# Antibody variants against a Vibrio phage tail fiber protein

Target, a phage tail fiber protein from Vibrio: MGEEKEHQKVTAYLKSNGTESKEFGDKTLVTDNYTLESPSTQWDEWNGTAWVTNQSNKHIAEYNQADSARRAAYREVSDPLYMEALRQESRGLTDEAAEYRAQADAAVELIKLNLPWPEPLTN

Starting Fv, with heavy (HC) and light (LC) chains each numbered sequentially: VH: EVQLVESGGGLVQPGGSLRLSCATSGYTSSLSLMHWMRQAPGKGLEWVAGIGSPNGQPSYADSVKGRFTISVDKSKNTLYLQMNSLRAEDTAVYYCARVNLTLSRGKLQVKDVWGQGTLVTVSS VL: DIQMTQSPSSLSASVGDRVTITCRASQDIGLSLNWYQQKPGKAPKLLIYYASRLDSGVPSRFSGSGSGTDYTLTISSLQPEDFATYYCQQLLVYPFTFGAGTKVEIK

Predicted complex (target, then binder):
């Protein structure tokens, strides 16, 4: 009984969407819409010969994640403080309103430090 | 009461690696900023790295960028600092710190807690 | 990087004295400044955040002031437990740089 030739299964990645992969029985069965080269990030796009990270799409995604996290933090911490400042002002409690506004301002700056925007793209 | 305990310091040769851990116990908030600071013997404080929650990106001092990695394991409530390619100038007491932002009775509470530090010595 | 220039580097004072420590940033930091106290062998302790806001439990003899590039920590009447090293830190932009420290010693 010869183990003359065993199929060597391979994983290949869809060129139009690198997050989709498929197992083939051997490398000769890989269709032209797949590549054996694995993408390194979820933003990689096939340029005909290699995976290239779409830096703009990556930057947009990271920006949206930071924006969403900041909005949640503002809603949890700084927004209630601003609303209390407005309530105190409407009651004529000007010193108390100013204190709540100062707290809210401090909270906003700390939130921005905690959740920075991604670094700007170079040109 | 929030407490931070650092561990993982020790003696290492130049070019070596260490991983520092900072275990958190007590109350924590979902909105916090976690840092590593260091202080060389007889010197002042230096900020090393920081990471915010939730899902904040890490930031590093230029002197450690590319060599150190900050990370968080939320399931263990533990902050890490992976230190690679260590140099003599990395010798210091390393502190972790956590700044929590919460509202208490409708007022801003800023809680800044530091651990007691762990010594890293990089020497031949 | 924003450089933080702290002065004096050390001072000697007696209990009851008024102590003033200054910190100058290399650019406008918009009140994003903390003050810390550190005693020998201990971790730093936050005194003041956002230039002038006292941390919970900090005695009222401590105060912070300033704007733009120039900031001041004042201890109105020095107490025995206040002999320590004090640091400022800017928190406007990474990296969050510290001043070199001011050691307050007993006269």
């Amino acid at each position: 009984m010869g183990e003359e030739k065993e199929h060597q299964k391979v994983t290949a990645y869809l060129k139009s969407n690198g997050t989709e992969s498929k197992e083939f029985g051997d490398k000769t069965l890989v269709t032209d819409n797949y590549t054996l080269e694995s993408p390194s990030t979820q933003w990689d796009e096939w340029n005909g010969t290699a995976w290239v990270t779409n830096q703009s799409n990556k930057h947009i995604a990271e920006y949206n994640q930071a924006d969403s996290a900041r909005r949640a933090a503002y809603r949890e911490v700084s927004d209630p403080l601003y609303m209390e400042a407005l309530r105190q002002e409407s009651r004529g409690l000007t010193d108390e309103a100013a204190e709540y506004r100062a707290q809210a301002d401090a909270a906003v700056e700390l939130i921005k430090l905690n959740l920075p925007w991604p670094e700007p793209l170079t040109n | 009461e929030v407490q931070l305990v650092e561990s993982g310091g020790g003696l290492v040769q130049p070019g070596g690696s260490l991983r520092l851990s900072c275990a958190t116990s007590g109350y924590t908030s979902s909105l916090s900023l976690m840092h590593w600071m260091r202080q060389a013997p007889g010197k002042g404080l230096e900020w090393v790295a920081g990471i915010g929650s939730p899902n904040g990106q890490p930031s590093y001092a230029d002197s450690v960028k590319g060599r150190f990695t900050i990370s968080v394991d939320k399931s263990k409530n533990t902050l890490y600092l992976q230190m690679n390619s260590l140099r003599a100038e990395d010798t210091a007491v390393y502190y972790c710190a956590r700044v929590n932002l919460t509202l208490s009775r409708g007022k801003l509470q800023v809680k800044d807690v530091w651990g007691q530090g762990t010594l890293v010595t990089v020497s031949s | 990087d924003i450089q933080m220039t702290q002065s004096p580097s050390s001072l000697s004072a007696s209990v009851g004295d008024r102590v003033t420590i200054t910190c100058r940033a290399s650019q406008d930091i918009g009140l994003s400044l903390n003050w810390y106290q550190q005693k020998p062998g201990k971790a730093p302790k936050l005194l003041i955040y956002y230039a002038s806001r006292l941390d919970s439990g900090v005695p009222s003899r401590f105060s912070g002031s300033g704007s733009g590039t120039d900031y001041t920590l004042t201890i109105s009447s020095l107490q025995p437990e206040d002999f320590a090293t004090y640091y400022c830190q800017q928190l406007l932009v990474y990296p969050f740089t510290f001043g070199a420290g001011t050691k307050v010693e007993i006269k």

All structures and binding changes described here are computed predictions, not measurements.

## CDR-H1 and CDR-H2

With valine in place of HC Leu31 and alanine in place of HC Leu33, the first variant outperforms the starting design in silico. The smaller side chains keep their partners on the target, Ala73 for HC Val31 and Asn114 for HC Ala33. Less bulk may let the loop fit more easily, although neither substitution is tested alone. This variant becomes the reference.

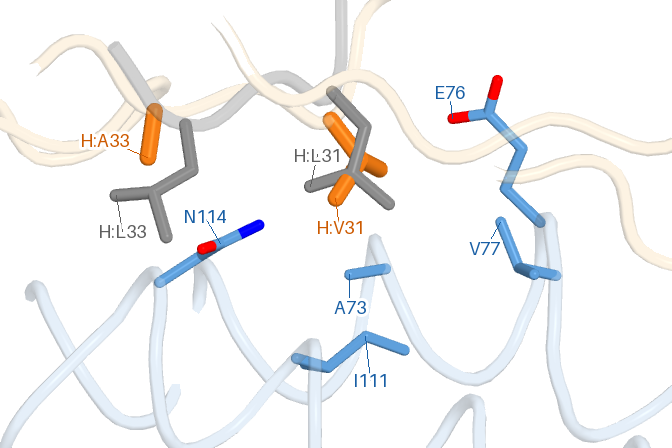
Valine in place of HC Leu31 and alanine in place of HC Leu33 near target Ala73 and Asn114, with old side chains gray, new ones orange and target residues blue. These views use one predicted model apiece and draw its polar contacts as dashes; the description keeps to bonds found in a majority of the models.

Glutamine in place of HC Gly52, with glycine in place of LC Arg53, underperforms the reference by a wide margin in silico. The glutamine reaches target Leu115 and Pro116, but removing the arginine forfeits a salt bridge to target Glu99 and packing against Gln103. LC Phe96 also leaves target Leu113. These losses plausibly outweigh the gain.

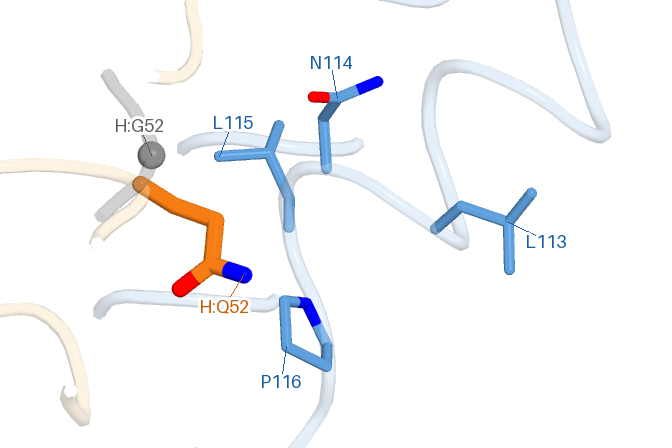
Glutamine in place of HC Gly52, with target residues Leu113 to Pro116.

Lysine in place of HC Ser32 and arginine in place of HC Ser53 together underperform in silico. Like the serines, both long, positive side chains only graze the target around Asn114 and Leu115. They find no acidic partner, but the contacts do not otherwise explain the decline.

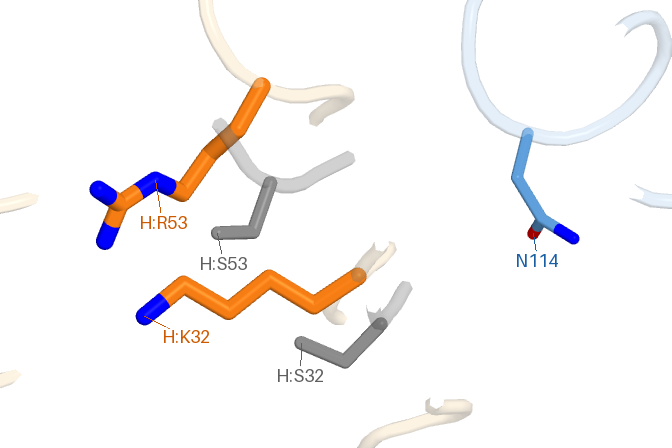
Arginine in place of HC Ser53 and lysine in place of HC Ser32, with target Asn114.

## CDR-H3 and the light chain along the helices

A variant with glycine in place of HC Val31, arginine in place of HC Lys107, tyrosine in place of HC Leu108 and tryptophan in place of LC Leu91 underperforms in silico. New contacts appear: the glycine hydrogen-bonds to target Asn114 through backbone, and the arginine pairs with target Glu84. However, the tyrosine abandons target Gln103 and Ala107 for Glu76 and Val77, while the tryptophan trades Leu113 for Ala106, Glu109 and Leu110. HC Leu103 also loses target Val77 and Leu81, suggesting that the aromatic rings displace existing packing.

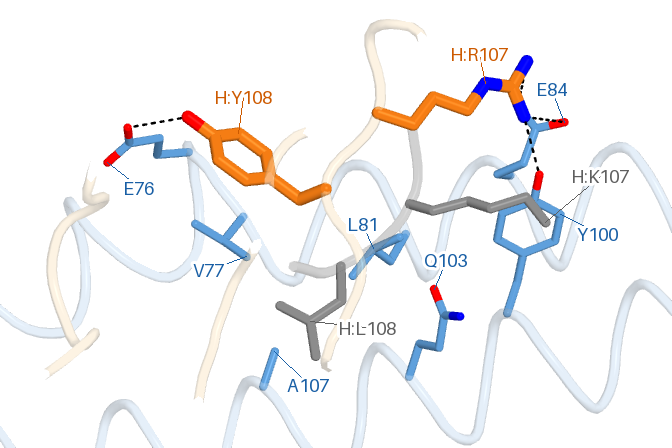
Tyrosine in place of HC Leu108 and arginine in place of HC Lys107, with target residues including Val77, Glu84 and Gln103.

Asparagine in place of HC Leu101, paired with glycine in place of LC Arg53, underperforms heavily in silico. No reliable binding arrangement emerges. In the reference, the leucine rests on target Leu110, a nonpolar surface that an amide would probably suit poorly. The arginine that pairs with target Glu99 is also gone, so either change could be responsible.

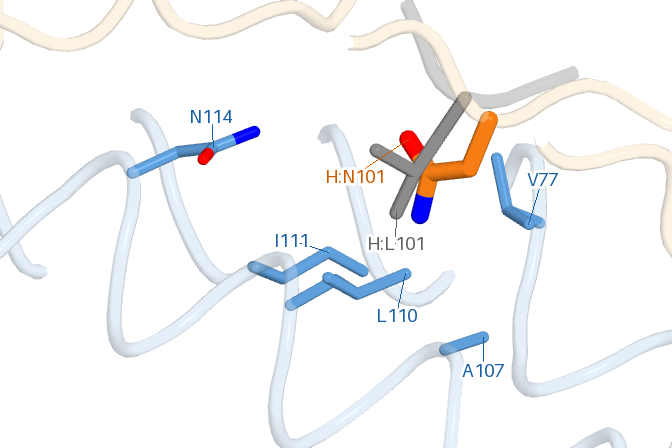
Asparagine in place of HC Leu101, with target residues including Ala107, Leu110 and Ile111.

The variant carrying proline in place of HC Leu108 and valine in place of LC Tyr50 greatly underperforms in silico. Its position on the target is uncertain. The leucine had packed against target Gln103 and Ala107 and made a backbone hydrogen bond to Gln103, while the tyrosine covered Ala106 and Glu109. Proline cannot donate a backbone hydrogen bond, and valine lacks the ring's reach.

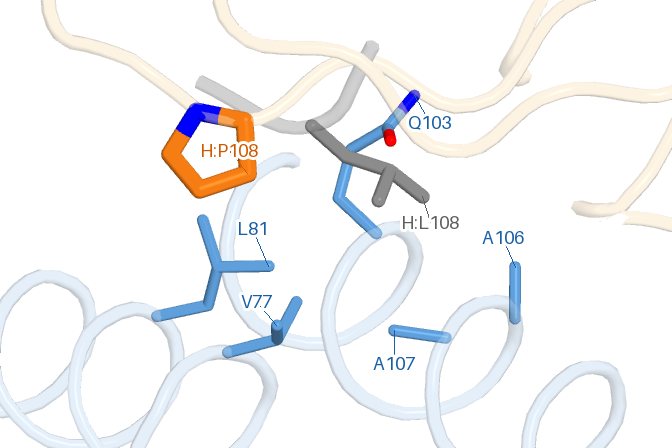
Proline in place of HC Leu108, with target residues including Gln103 and Ala107.

Phenylalanine in place of HC Leu108 and glutamate in place of LC Tyr50 underperform sharply in silico. Again the complex cannot be modelled with confidence. The ring may be too broad for the leucine's site, and the glutamate would put negative charge near target Glu109.

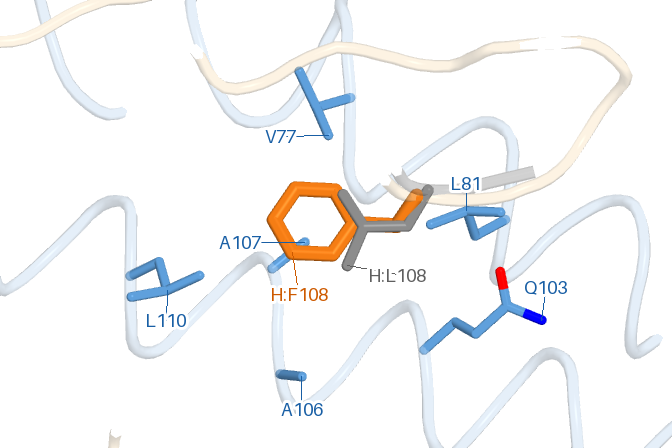
Phenylalanine in place of HC Leu108, with target residues including Gln103, Ala107 and Leu110.

Combining aspartate in place of HC Ser53, lysine in place of HC Gly106, aspartate in place of HC Lys107 and proline in place of LC Tyr50 gives a variant that underperforms in silico. HC Lys106 forms a salt bridge with target Glu84 but lies near the similarly charged Arg87. HC Asp107 hydrogen-bonds to target Tyr100, and HC Asp53 remains peripheral. The proline makes no lasting contact, and the polar gains apparently fail to compensate for the missing ring.

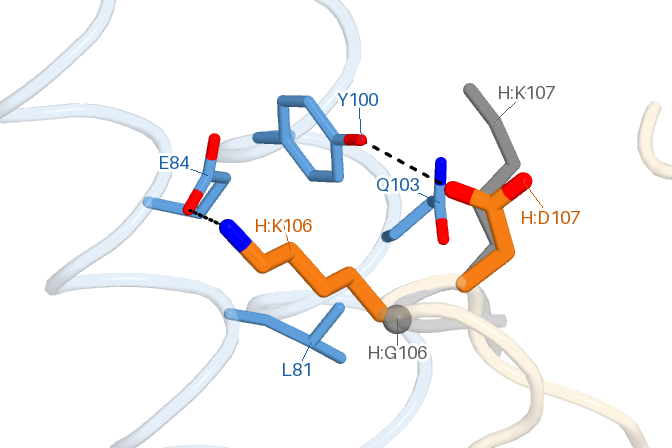
Lysine in place of HC Gly106 and aspartate in place of HC Lys107, with target Leu81, Glu84, Tyr100 and Gln103.

## The surface from Gln103 to Pro116

With leucine in place of HC Ser32, asparagine in place of HC Gly52, serine in place of LC Tyr50 and phenylalanine in place of LC Tyr94, the design underperforms severely in silico. The prediction yields no dependable pose. Two small residues beside target Asn114 have grown, the ring over Ala106 and Glu109 is gone, and the ring on Pro116 has lost its hydroxyl. Their effects cannot be separated.

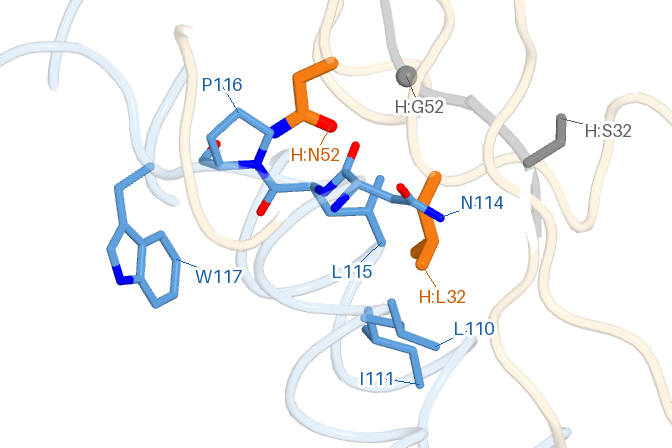
Leucine in place of HC Ser32 and asparagine in place of HC Gly52, laid onto the earlier design's pose near target Asn114, Leu115 and Pro116.

Valine in place of HC Ala33 and arginine in place of HC Lys107 underperform in silico. The valine still meets target Asn114, and the arginine packs against Tyr100, which the lysine only brushed. Yet LC Leu91 and LC Phe96 both lose target Leu113, hinting that added bulk shifts the Fv.

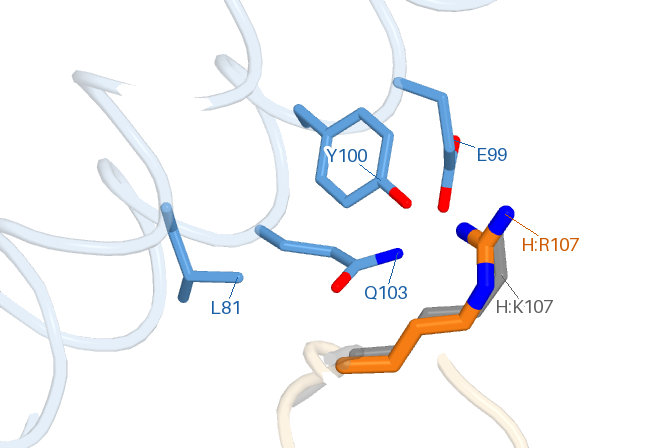
Arginine in place of HC Lys107, with target Leu81, Glu99, Tyr100 and Gln103.

Asparagine in place of HC Ser32, lysine in place of HC Asn55, phenylalanine in place of HC Val110 and threonine in place of LC Tyr50 jointly underperform in silico, by a large margin. The binding mode is unresolved. The original HC residues had little or no target contact, which makes the lost tyrosine a likely contributor, although the phenylalanine might also crowd target Leu110.

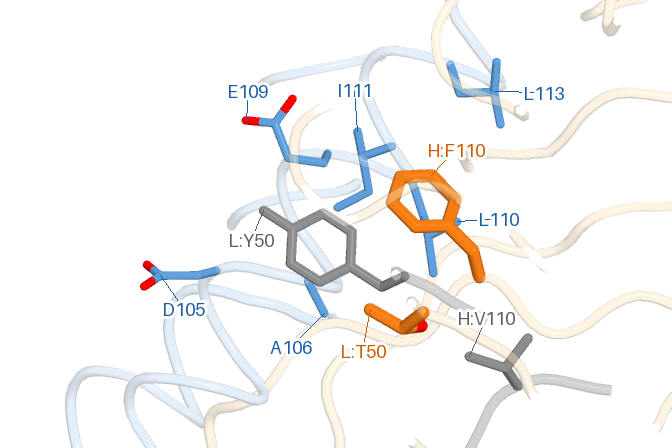
Threonine in place of LC Tyr50 and phenylalanine in place of HC Val110, laid onto the earlier design's pose near target Ala106, Glu109 and Leu110.

Tyrosine in place of HC Ser32, with threonine in place of HC Leu108, underperforms drastically in silico. Without a trustworthy pose, only the old contacts offer clues. Threonine is shorter and more polar than the leucine lying on target Ala107, and tyrosine may not fit beside Asn114.

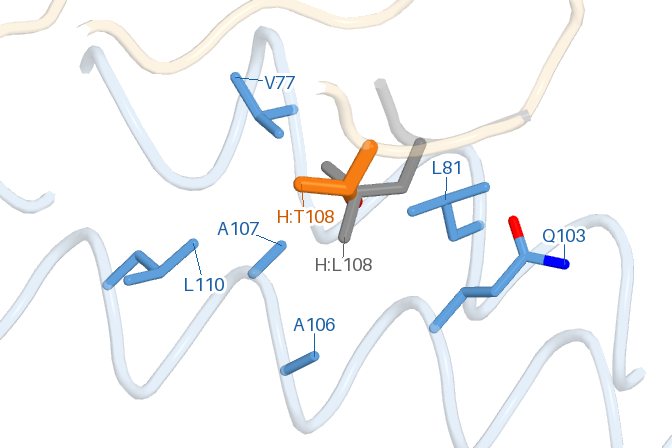
Threonine in place of HC Leu108, with target residues including Gln103, Ala106 and Ala107.

A variant with methionine in place of HC Leu108 and glutamine in place of LC Leu91 underperforms in silico. Methionine preserves the leucine's contacts and adds target Ala106, while glutamine stays against Leu113. Placing an amide on that nonpolar side chain may be costly, and LC Tyr49 also loses target Leu110.

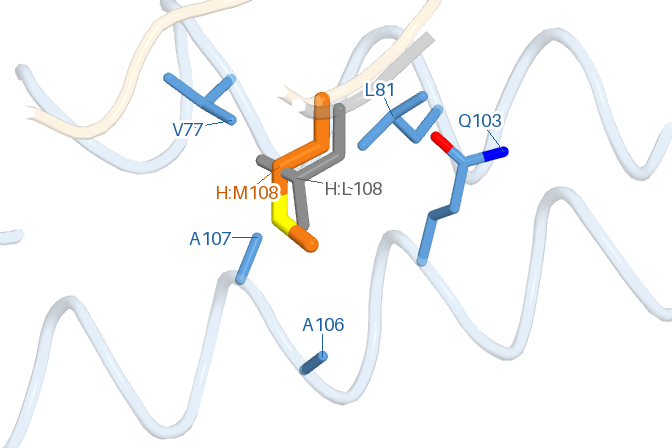
Methionine in place of HC Leu108, with target residues including Gln103, Ala106 and Ala107.

Glutamine in place of HC Ser30 and asparagine in place of HC Gly52 yield a design that underperforms in silico. The serine's hydrogen bond to target Glu76 gives way to simple packing. The asparagine bonds to the backbone of target Asn114, but LC Leu91 and LC Phe96 lose Leu113. Glutamine at HC position 52 also accompanied lost Leu113 packing, so a side chain here may wedge the partners apart.

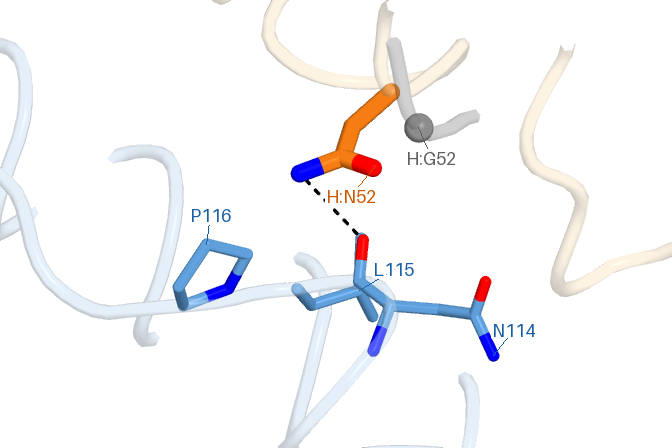
Asparagine in place of HC Gly52, with target Asn114, Leu115 and Pro116.

## The rim and the CDR3 loops

Aspartate in place of HC Gly56 and arginine in place of LC Leu92 together outperform the reference in silico. Neither position holds a persistent target contact before or after. Nearby HC Gln57 now packs against target Pro118, so the benefit may be indirect. Both substitutions pass into the new reference.

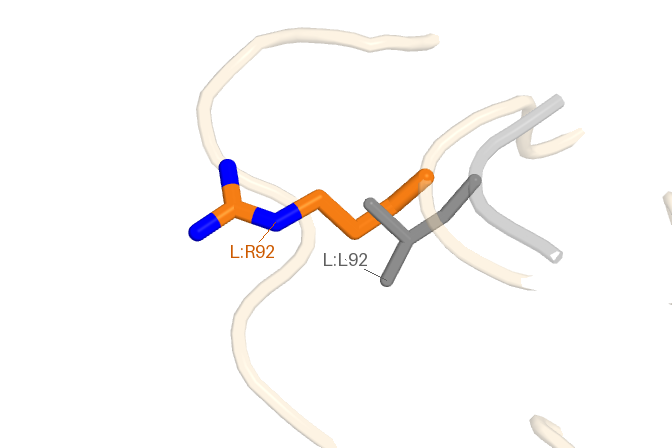
Arginine in place of LC Leu92, with no target residue close enough to be drawn.

With threonine in place of HC Pro58, asparagine in place of HC Val99, aspartate in place of HC Asn100 and valine in place of HC Leu101, the variant outperforms that reference in silico. Where the old valine scarcely reached target Asn114, HC Asn99 forms hydrogen bonds with it, including through backbone. HC Val101 keeps nonpolar contact with target Leu110, while HC positions 58 and 100 remain off the interface. The new bonds are a plausible cause, though not isolated. All four substitutions are carried forward.

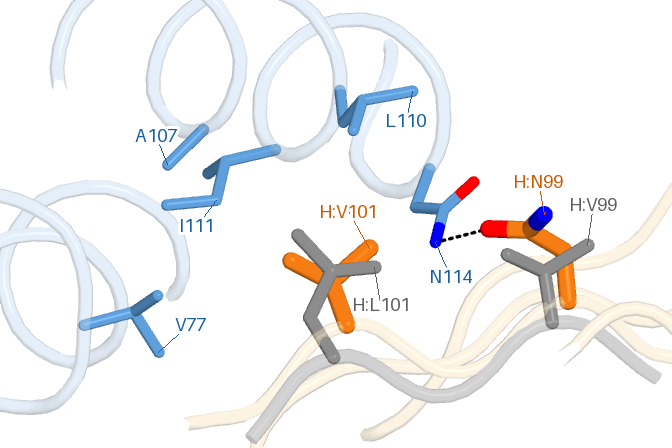
Valine in place of HC Leu101 and asparagine in place of HC Val99, with target residues including Leu110 and Asn114.

Tyrosine in place of HC Thr102 and valine in place of LC Leu91 roughly match the reference in silico. The tyrosine, like the threonine, only skims target Val77, and the valine maintains packing on Leu113. HC Asn55 gains contact with target Ala69 without evident benefit. The reference is unchanged.

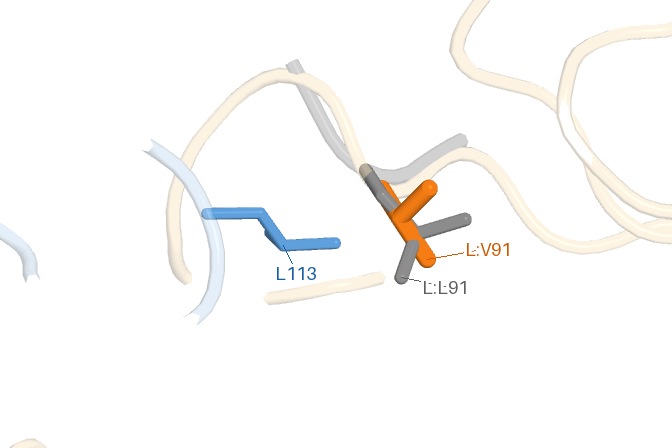
Valine in place of LC Leu91, with target Leu113.

## What the target favors

The best design carries HC Val31, Ala33, Asp56, Thr58, Asn99, Asp100 and Val101, together with LC Arg92. It far outperforms the starting design in silico, although its predicted interface is only moderately confident.

Its sequence is: VH: EVQLVESGGGLVQPGGSLRLSCATSGYTSSVSAMHWMRQAPGKGLEWVAGIGSPNDQTSYADSVKGRFTISVDKSKNTLYLQMNSLRAEDTAVYYCARNDVTLSRGKLQVKDVWGQGTLVTVSS VL: DIQMTQSPSSLSASVGDRVTITCRASQDIGLSLNWYQQKPGKAPKLLIYYASRLDSGVPSRFSGSGSGTDYTLTISSLQPEDFATYYCQQLRVYPFTFGAGTKVEIK

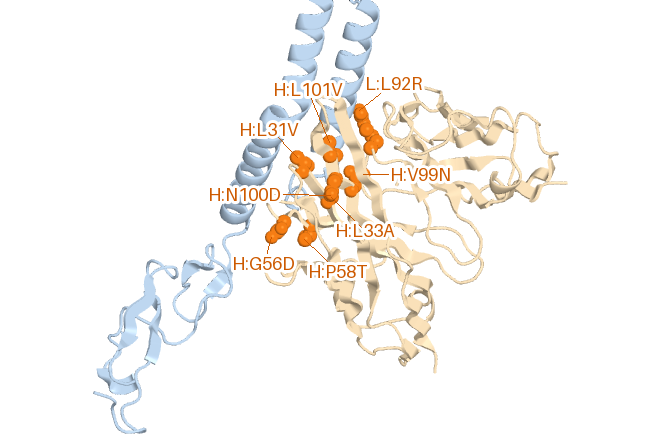
The whole final complex, with the target pale blue, the binder pale orange and side chains that differ from the start as orange spheres.

The predictions favor aliphatic side chains along the target's helices: HC Leu103 on Val77, Pro80 and Leu81, HC Leu108 on Gln103 and Ala107, and HC Val101 on Leu110. Target Leu113 is covered by LC Phe96 and by leucine or valine at LC position 91. Aromatic rings suit target Ala106 and Glu109, under LC Tyr50, and Pro116, under LC Tyr94.

The favored polar partners are LC Arg53 for target Glu99, HC Ser30 for Glu76 and HC Asn99 for Asn114. Around Asn114, compact residues are preferred at HC positions 31 to 33 and 52.

Since substitutions were always combined, the cautions are inferences. The predictions argue against replacing LC Tyr50, LC Arg53 or HC Leu108, enlarging HC Ser32 or HC Gly52, and putting polar groups on target Leu110 or Leu113. New salt bridges and hydrogen bonds are not expected to help when they come at the cost of established packing.